# Antibody design review: SUI1 domain-containing protein

The target is a bacterial SUI1 domain-containing protein: MSSKRNQSKSIAYQEFGDRSNPEALERSVPDLPPQQQNIRIQATRSGRKGKTVTVMTGFQHSPETLNKLLKQLKSQCGSGGTVKEDTLEIQGDHRQKLLTVLGDLGYKVKISGG

The starting antibody Fv, with each chain numbered sequentially: VH: EVQLVQSGAEVKKPGSSVKVSCKASGYILRDYIMSWVRQAPGQGLEWMGEINLKKGTTYYAQKFQGRVTITADESTSTAYMELSSLRSEDTAVYYCARKPLGDEYLDYWGQGTLVTVSS VL: NFMLTQPHSVSESPGKTVTISCTRSSGKISILNVQWYQQRPGSAPTTVIYRNSLRASGVPDRFSGSIDSSSNSASLTISGLKTEDEADYYCQSDDNTEPVSVFGGGTKLTVL

Predicted starting complex, target first:
């Protein structure tokens, strides 16, 4: 098998390594090691009120692992948050804190501008 | 087949500007980051900046801040790098190179554009 | 930001193995991935290694990349050295806090 790619999923992933495929085989992707996950952290404004939300993308975890991770990150930041598929959101601007926390957990983490 | 084809060599006077084009084919321009890297004669590679069309963001190396402008035109699938207030030290080969979203490597490179700045 | 330091030149005979180092000045080498590019004279760079150790399409398996946390460095290793491997080699890594890519100074590989 190959999912048409390995490290990343659908779009960018096809360009290099060229994977493709996938749901016929299996259901949700099992957890990858953090070192194989490229996480991007971005602060963005929510709605017209302009509240800052810190958005983390690129996770490749089961829903169970993502929810456990979210709980840990909310505690570390002292803020509310939510999970949306492979994206985690924490209220407020916690880019530096989350860069450190996720880096210490072994993820390849970078702050995206914006 | 992915290709990045750049505009031809240019000779410029100090104080003028240059705008190098990079025509992309074989992929949709907004699905990737376009980076610009230069190389002075006999020297190494130097990152200048990049544009992320999907996020609508542009970033520049501090050394070039205020002199470089990176843009793109999705309708022609072409990226541009403009460098103003040229000095002789800006004589270099200028490359465009593509970076997958969410990654850090450059996977395809243009052929390079020699810009010579002389009086 | 940080610097990536490479030896200025290395040389070795055909058929032998050469290793090119890339040492990070501040922060851990493992914080983000390291890439390697090959540039022959008069040509654009091409990607050899990405994500520390993955070979780009078409790159022979005699090219390999690795990370050494104890020396805070990455290495490009070329075994079974061929004259066609004579080129300049650059490592690269991104800054994880500012949107900046950093290249090493480059290493000229001579195949004697």
């Amino acid at each position: 098998m190959s999912s048409k790619r390995n490290q990343s999923k659908s779009i960018a992933y096809q360009e290099f390594g060229d994977r493709s495929n996938p749901e016929a085989l299996e259901r949700s992707v099992p957890d990858l090691p953090p070192q194989q996950q490229n996480i991007r952290i971005q602060a963005t404004r929510s709605g017209r009120k302009g509240k800052t939300v810190t958005v983390m993308t690129g996770f490749q975890h089961s829903p169970e692992t993502l929810n456990k991770l979210l709980k840990q990150l909310k505690s570390q930041c002292g803020s509310g948050g939510t999970v949306k598929e492979d994206t985690l959101e924490i209220q407020g601007d916690h880019r530096q804190k989350l860069l450190t926390v996720l880096g210490d957990l072994g993820y390849k983490v970078k702050i995206s501008g914006g | 087949e992915v290709q990045l084809v750049q505009s031809g060599a240019e000779v410029k006077k100090p104080g003028s500007s240059v705008k190098v084009s990079c025509k992309a084919s074989g992929y949709i321009l907004r699905d990737y980051i376009m980076s610009w890297v230069r190389q002075a004669p006999g020297q190494g590679l130097e990152w200048m900046g990049e544009i992320n069309l999907k996020k609508g963001t542009t970033y520049y190396a501090q050394k070039f801040q205020g002199r470089v402008t990176i843009t793109a035109d999705e309708s022609t699938s072409t990226a541009y790098m403009e460098l103003s207030s040229l000095r002789s030290e800006d004589t270099a080969v200028y490359y465009c190179a593509r970076k997958p979203l969410g990654d850090e490597y450059l996977d395809y490179w243009g052929q390079g554009t020699l810009v010579t700045v002389s009086s | 930001n940080f610097m990536l330091t490479q030896p200025h030149s290395v040389s070795e005979s055909p058929g032998k193995t050469v290793t090119i180092s890339c040492t990070r000045s501040s922060g851990k080498i493992s914080i983000l991935n390291v890439q390697w590019y090959q540039q022959r004279p008069g040509s654009a760079p091409t990607t050899v290694i990405y994500r520390n150790s993955l070979r780009a399409s078409g790159v022979p398996d005699r090219f390999s990349g690795s990370i050494d946390s104890s020396s805070n460095s990455a290495s490009l290793t070329i075994s079974g050295l061929k004259t066609e491997d004579e080129a300049d080699y650059y490592c690269q890594s991104d800054d994880n806090t500012e949107p900046v890519s950093v290249f090493g100074g480059g290493t000229k590989l001579t195949v004697l």

Every structure and binding outcome here is computed, and none has been measured.

## The light-chain loops at the target's strands

Round 1 makes light N96A in CDR-L3, where Asn96 rests against target Leu99 and shares a backbone-to-backbone hydrogen bond with target Ile111. Think of N96A as neutral for predicted binding, so the starting design stays. Alanine keeps both contacts, suggesting that neither needs the amide. The pose shifts and CDR-L1 picks up contacts with target Asp104 and Val109, without a net benefit.

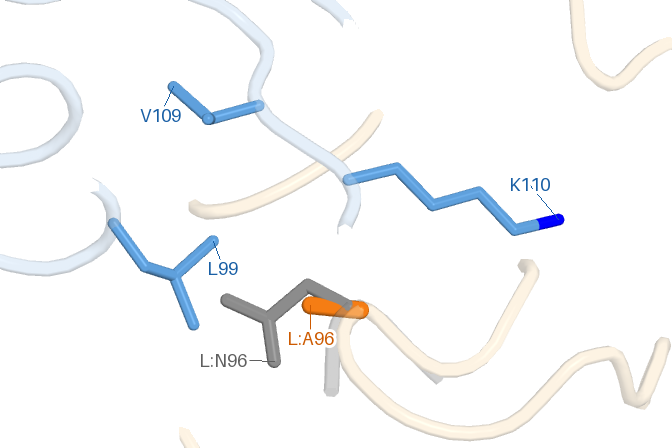
Light N96A near target Leu99, Val109 and Lys110, with the old side chain gray, the new one orange and target residues blue. These views use one predicted model apiece and draw its polar contacts as dashes; a bond that most other predictions lack is treated as absent in the text.

Round 2 makes light L32W in CDR-L1, replacing a leucine that lies against target Lys108 and Lys110. The mutant is classified as strongly affinity-reducing in the prediction and is dropped. No reliable pose emerges; the indole may be too large to fit beside the two lysines.

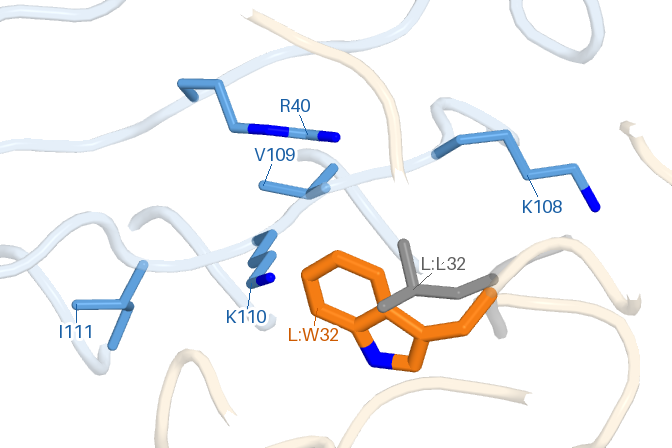
Light L32W laid onto the earlier design's pose, near target Arg40, Lys108 and Lys110.

Round 3 makes light R51L in CDR-L2, where Arg51 only grazes target Asn38. Flag on R51L: a large predicted affinity loss, so arginine stays. The complex cannot be modelled with confidence. Such a faint contact does not explain the result, though Arg51 might support the neighboring loops.

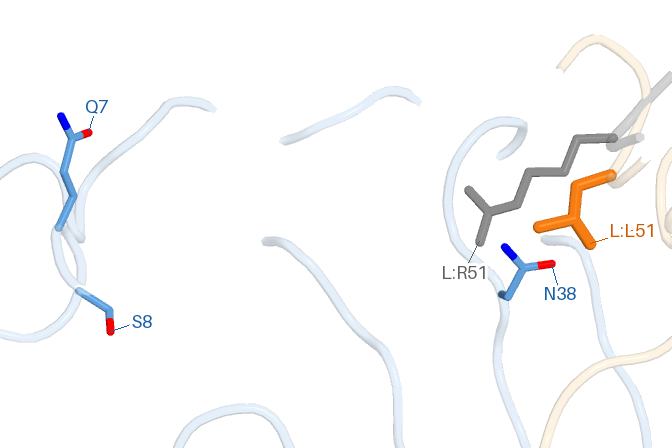
Light R51L with target Gln7, Ser8 and Asn38.

Round 4 makes light N96Y, again replacing the asparagine that meets target Leu99 and Ile111. Think of N96Y as a major downgrade to predicted binding; it is set aside. There is no dependable pose to inspect. Since alanine is tolerated, the likely problem is bulk, which could keep the two backbones from pairing.

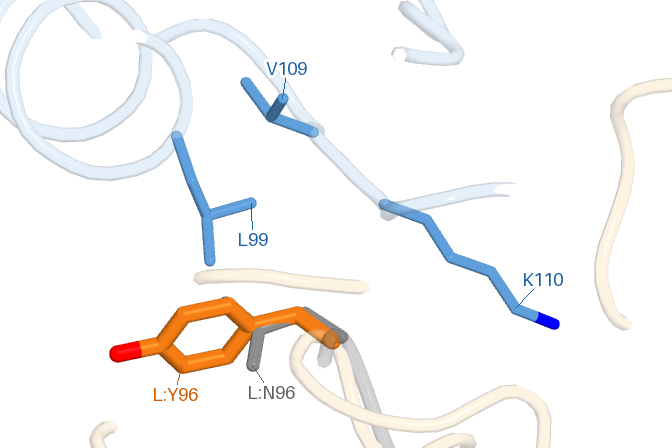
Light N96Y laid onto the earlier design's pose, near target Leu99, Val109 and Lys110.

## CDR-L1 and its surroundings

Round 5 makes light I31Y, where Ile31 has only glancing contact with target Lys108 and Val109. The prediction classifies this mutant as strongly affinity-enhancing, and it becomes the best design so far.

Tyr31 lies against Thr100, Gly103 and Asp104 on the target's helix and Val109 on its strand. It hydrogen-bonds to Asp104 and pairs its backbone with that of Val109. As the pose shifts, light Lys28 gains a salt bridge to target Asp104. Heavy Lys55 and Gly102 lose hydrogen bonds to target Gln42 and Asn38, respectively, while heavy Lys99 no longer sits near the like charge of target Lys110. Glycine leaves an open patch on a helix, and a flat ring with a polar tip probably suits this one well.

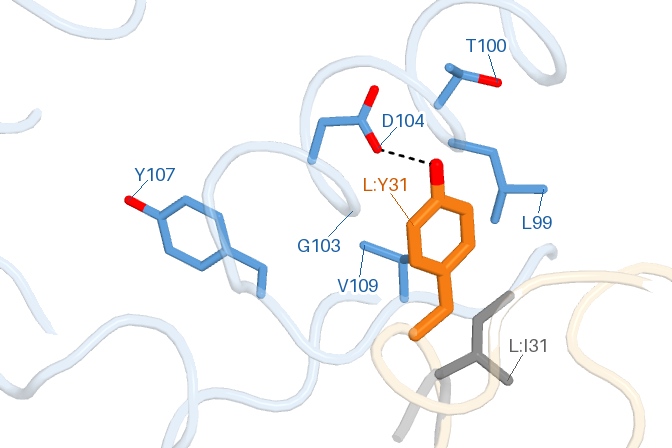
Light I31Y with target Thr100, Gly103, Asp104 and Val109.

Round 6 makes light Y31T/L32W. Tyr31 spans the target's helix and strand, while Leu32 now just brushes target Lys108. Flag on Y31T/L32W: a large computed affinity loss, and neither mutation is kept. The variant has no trustworthy pose. Losing the tyrosine ring and adding a tryptophan that already fared badly could both contribute.

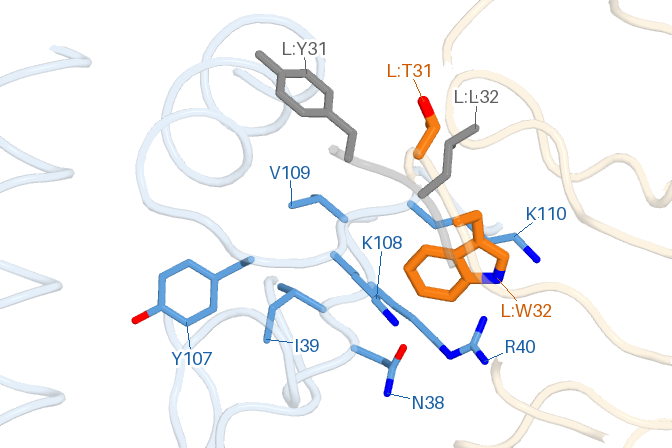
Light Y31T/L32W with target Asn38, Arg40, Lys108, Val109 and Lys110.

Round 7 makes light S30R, at a serine with a backbone hydrogen bond to target Lys108. Think of S30R as a downgrade to modelled binding; serine stays. Arg30 keeps that bond and adds a salt bridge to target Asp104, and other residues gain contacts with target Asn38 and Lys110. However, the pose shifts, and light Tyr31 loses its packing against target Thr100 and Val109 along with the backbone pairing. The new salt bridge seems to cost more than it brings by unseating the tyrosine.

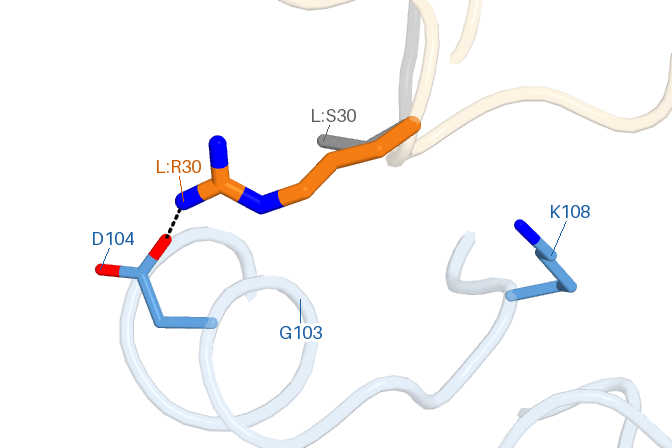
Light S30R near target Gly103, Asp104 and Lys108, with the old binder laid onto the new pose.

Round 8 makes light Y31I/R51S, replacing the tyrosine on the target's helix and an arginine that skims target Gln36 and Asn38. This mutant falls in the strongly affinity-reducing class by prediction and is discarded. No credible pose results. Restoring Ile31 presumably gives up the gain of round 5. Yet the starting design has a defined pose with Ile31, so removing Arg51 probably does harm too.

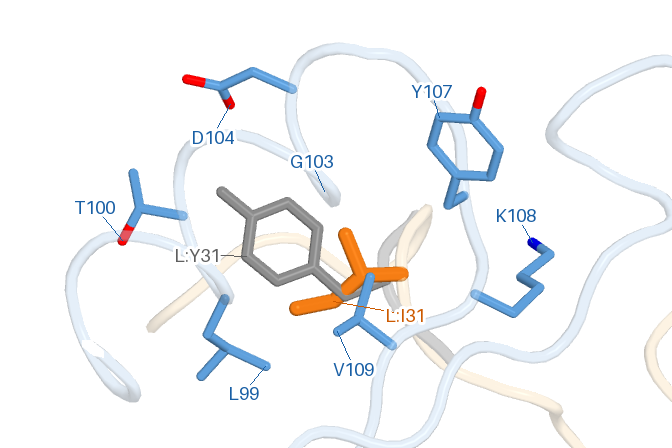
Light Y31I with target Thr100, Gly103, Asp104 and Val109.

Round 9 makes light Y31R, exchanging the ring that touches target Thr100, Gly103, Asp104 and Val109 for a flexible cation. Flag on Y31R: a predicted affinity loss, leaving the I31Y variant as the best design so far. Arg31 touches target Gly103 and forms a salt bridge with Asp104, but light Lys28 loses its own bridge to that residue. The contacts with target Thr100 and Val109 disappear, although the shifted pose adds others at Asn38, Lys108 and Lys110. Arginine appears to trade one salt bridge for another while covering less surface.

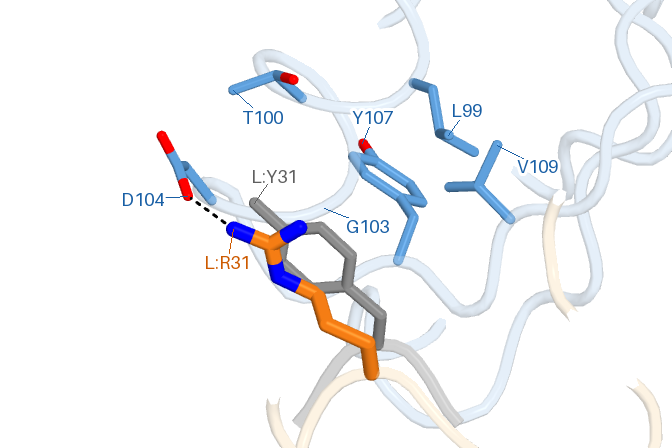
Light Y31R with target Thr100, Gly103, Asp104 and Val109.

## Along the strand from target Lys108 to Ile111

Round 10 makes light D94W in CDR-L3, where Asp94 forms a salt bridge with target Lys110. Think of D94W as a severe downgrade to expected binding; aspartate stays. The antibody cannot be placed with confidence. Tryptophan removes the lysine's charge partner and adds considerable bulk, and either could be responsible.

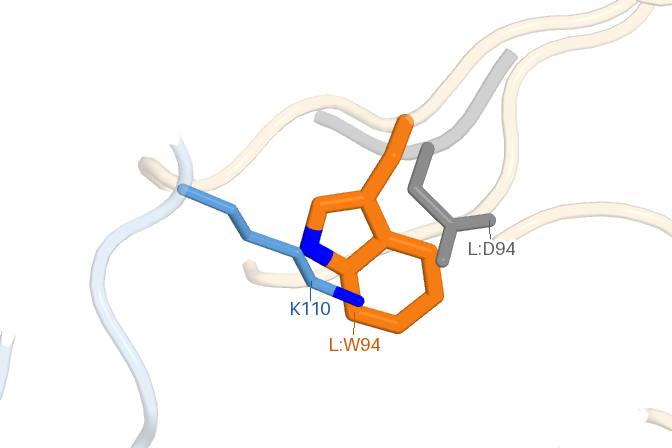
Light D94W laid onto the earlier design's pose, beside target Lys110.

Round 11 makes light S30G, removing the side chain of the serine that has a backbone hydrogen bond to target Lys108. The computed classification is strongly affinity-reducing, and the mutant is dropped. Its pose is uncertain. Glycine could make the same bond, so the contact alone offers no explanation. With round 7, this suggests that serine maintains a loop arrangement that glycine loosens and arginine disturbs.

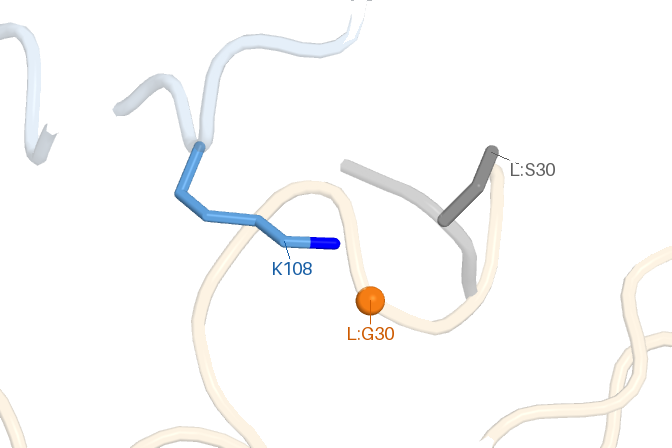
Light S30G laid onto the earlier design's pose, beside target Lys108.

Round 12 makes light N96A, this time with light Tyr31 present. Asn96 still touches target Leu99 and pairs with the backbone of target Ile111. Flag on N96A: a predicted affinity gain, making light I31Y/N96A the best design so far. Ala96 preserves both contacts, light Thr97 now settles against target Ile111, and heavy Gly102 regains its backbone hydrogen bond to target Asn38. The smaller side chain may let CDR-L3 fit more closely in the pose that Tyr31 sets up, which would explain why the same mutation is neutral in round 1.

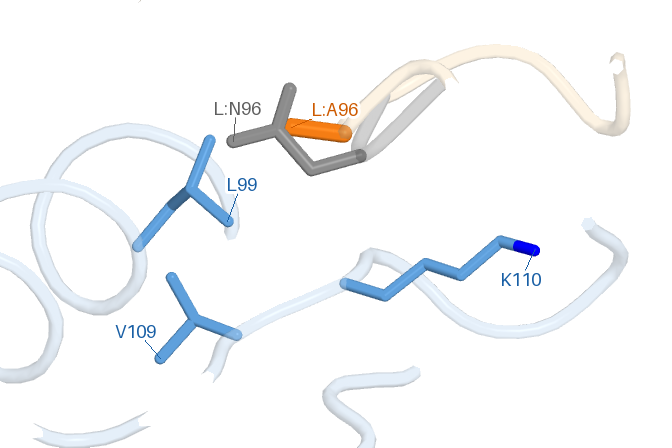
Light N96A with target Leu99, Val109 and Lys110.

## CDR-L2 and the neighboring loops

Round 13 makes light R51L on this new background, where Arg51 has only marginal contact with target Gln36 and Asn38. Think of R51L as a steep downgrade to predicted binding; it is not kept. Again no reliable pose is found. Every variant lacking Arg51 behaves this way, which points to a structural or electrostatic role that its direct contacts do not reveal.

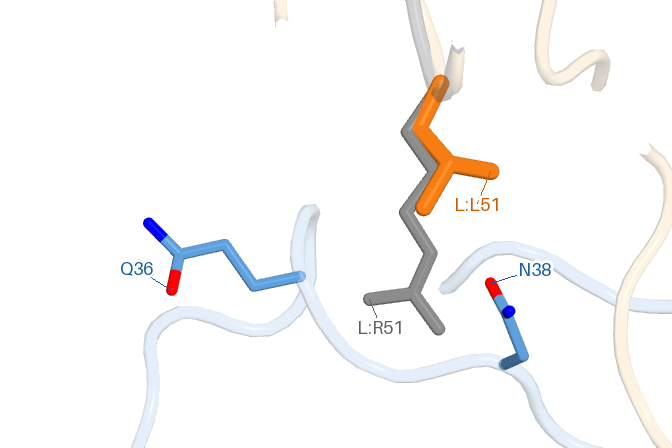
Light R51L laid onto the earlier design's pose, near target Gln36 and Asn38.

Round 14 makes light L32T/N52D. Here Leu32 leans on target Lys110, and Asn52 scarcely reaches target Lys108. The mutant is classified as affinity-enhancing in the prediction, and both mutations join the best design so far. Thr32 makes a backbone hydrogen bond to target Lys108, Asp52 forms a salt bridge with the same lysine, and heavy Glu104 gains packing against target Lys110. Turning an amide into a carboxylate plausibly supplies a charge partner with little change in shape, while threonine may ease crowding. The round does not separate their contributions.

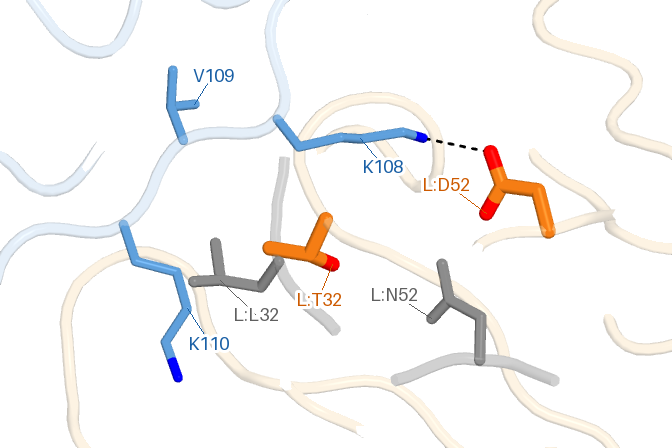
Light L32T/N52D with target Lys108, Val109 and Lys110.

Round 15 makes light A56R, at a CDR-L2 position with no consistent target contact. Flag on A56R: little or no change in predicted affinity, so alanine stays. Arginine finds no lasting partner either, probably because the position lies outside the interface.

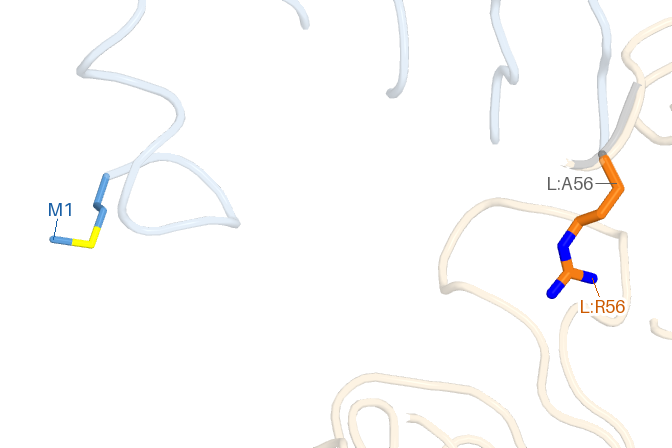
Light A56R with target Met1.

Round 16 combines heavy D107T with light T32E. Heavy Asp107, in CDR-H3, makes no regular contact with the target, while light Thr32 has its backbone hydrogen bond to target Lys108. Think of the pair as a downgrade to computed binding; neither is carried forward. Glu32 keeps the bond, Thr107 remains unengaged, and the shifted pose gives heavy Glu104 a salt bridge to target Lys110. These contacts do not account for the loss. Glutamate may fit less well at position 32, or heavy Asp107 may help shape its loop.

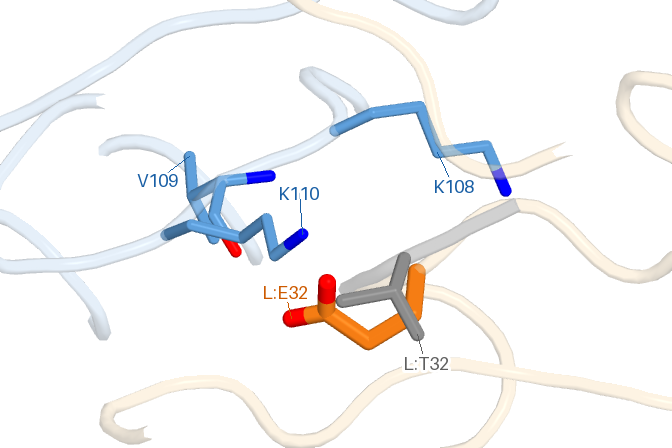
Light T32E near target Lys108, Val109 and Lys110, with the old binder laid onto the new pose.

Round 17 makes light D52A/S57A. Asp52 holds a salt bridge to target Lys108, whereas Ser57 has no stable target contact. The predicted classification is affinity-reducing, and the mutant is set aside. Neither alanine engages the target, and the pose shifts, with light Tyr31 gaining packing against target Asp104. The missing salt bridge is the likeliest cause, although an effect of S57A cannot be excluded.

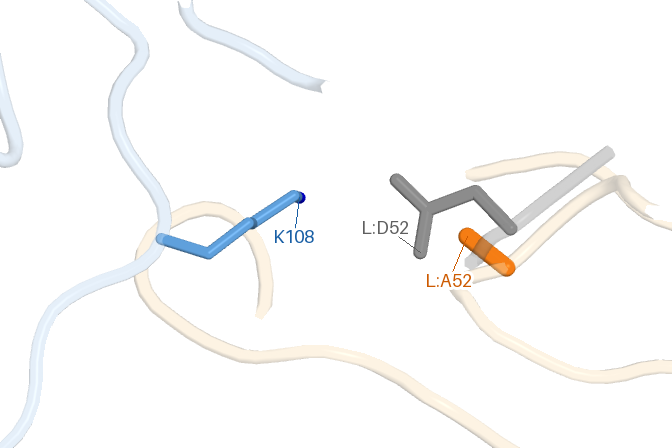
Light D52A with target Lys108.

## The whole interface

The best design overall carries light I31Y/L32T/N52D/N96A with an unchanged heavy chain. It has a confidently modelled interface and ranks far above the start in predicted binding.

Its sequence: VH: EVQLVQSGAEVKKPGSSVKVSCKASGYILRDYIMSWVRQAPGQGLEWMGEINLKKGTTYYAQKFQGRVTITADESTSTAYMELSSLRSEDTAVYYCARKPLGDEYLDYWGQGTLVTVSS VL: NFMLTQPHSVSESPGKTVTISCTRSSGKISYTNVQWYQQRPGSAPTTVIYRDSLRASGVPDRFSGSIDSSSNSASLTISGLKTEDEADYYCQSDDATEPVSVFGGGTKLTVL

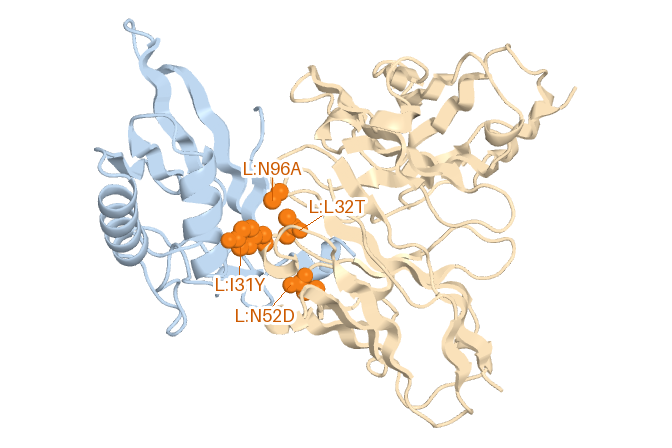
The whole final complex, with the target pale blue, the binder pale orange and side chains that differ from the start as orange spheres.

The predictions favor a binder that covers the target's helix and follows the adjacent strand. Tyrosine at light 31 does both, lying over target Thr100 and Gly103, hydrogen-bonding to Asp104 and pairing with the backbone of Val109. Small side chains suit the other backbone contacts: serine at light 30 and, alongside light Asp52, threonine at light 32 for target Lys108, and alanine at light 96 for target Ile111.

Around these contacts, the predictions favor matched charges. Light Asp52, light Asp94 and heavy Glu104 meet target Lys108, Lys110 and Arg40, respectively, and light Lys28 meets target Asp104. Heavy Gly102, heavy Asp103 and light Asn33 hydrogen-bond to target Asn38. Of this group, only light 52 and 94 are varied here, so the others are supported by modelled contacts alone.

The predictions disfavor large aromatics at light 32, 94 and 96, glycine at light 30, and arginine at light 30 or 31, where a new salt bridge comes at the expense of packing and backbone pairing. They also favor keeping light Arg51, however little of the target it appears to touch.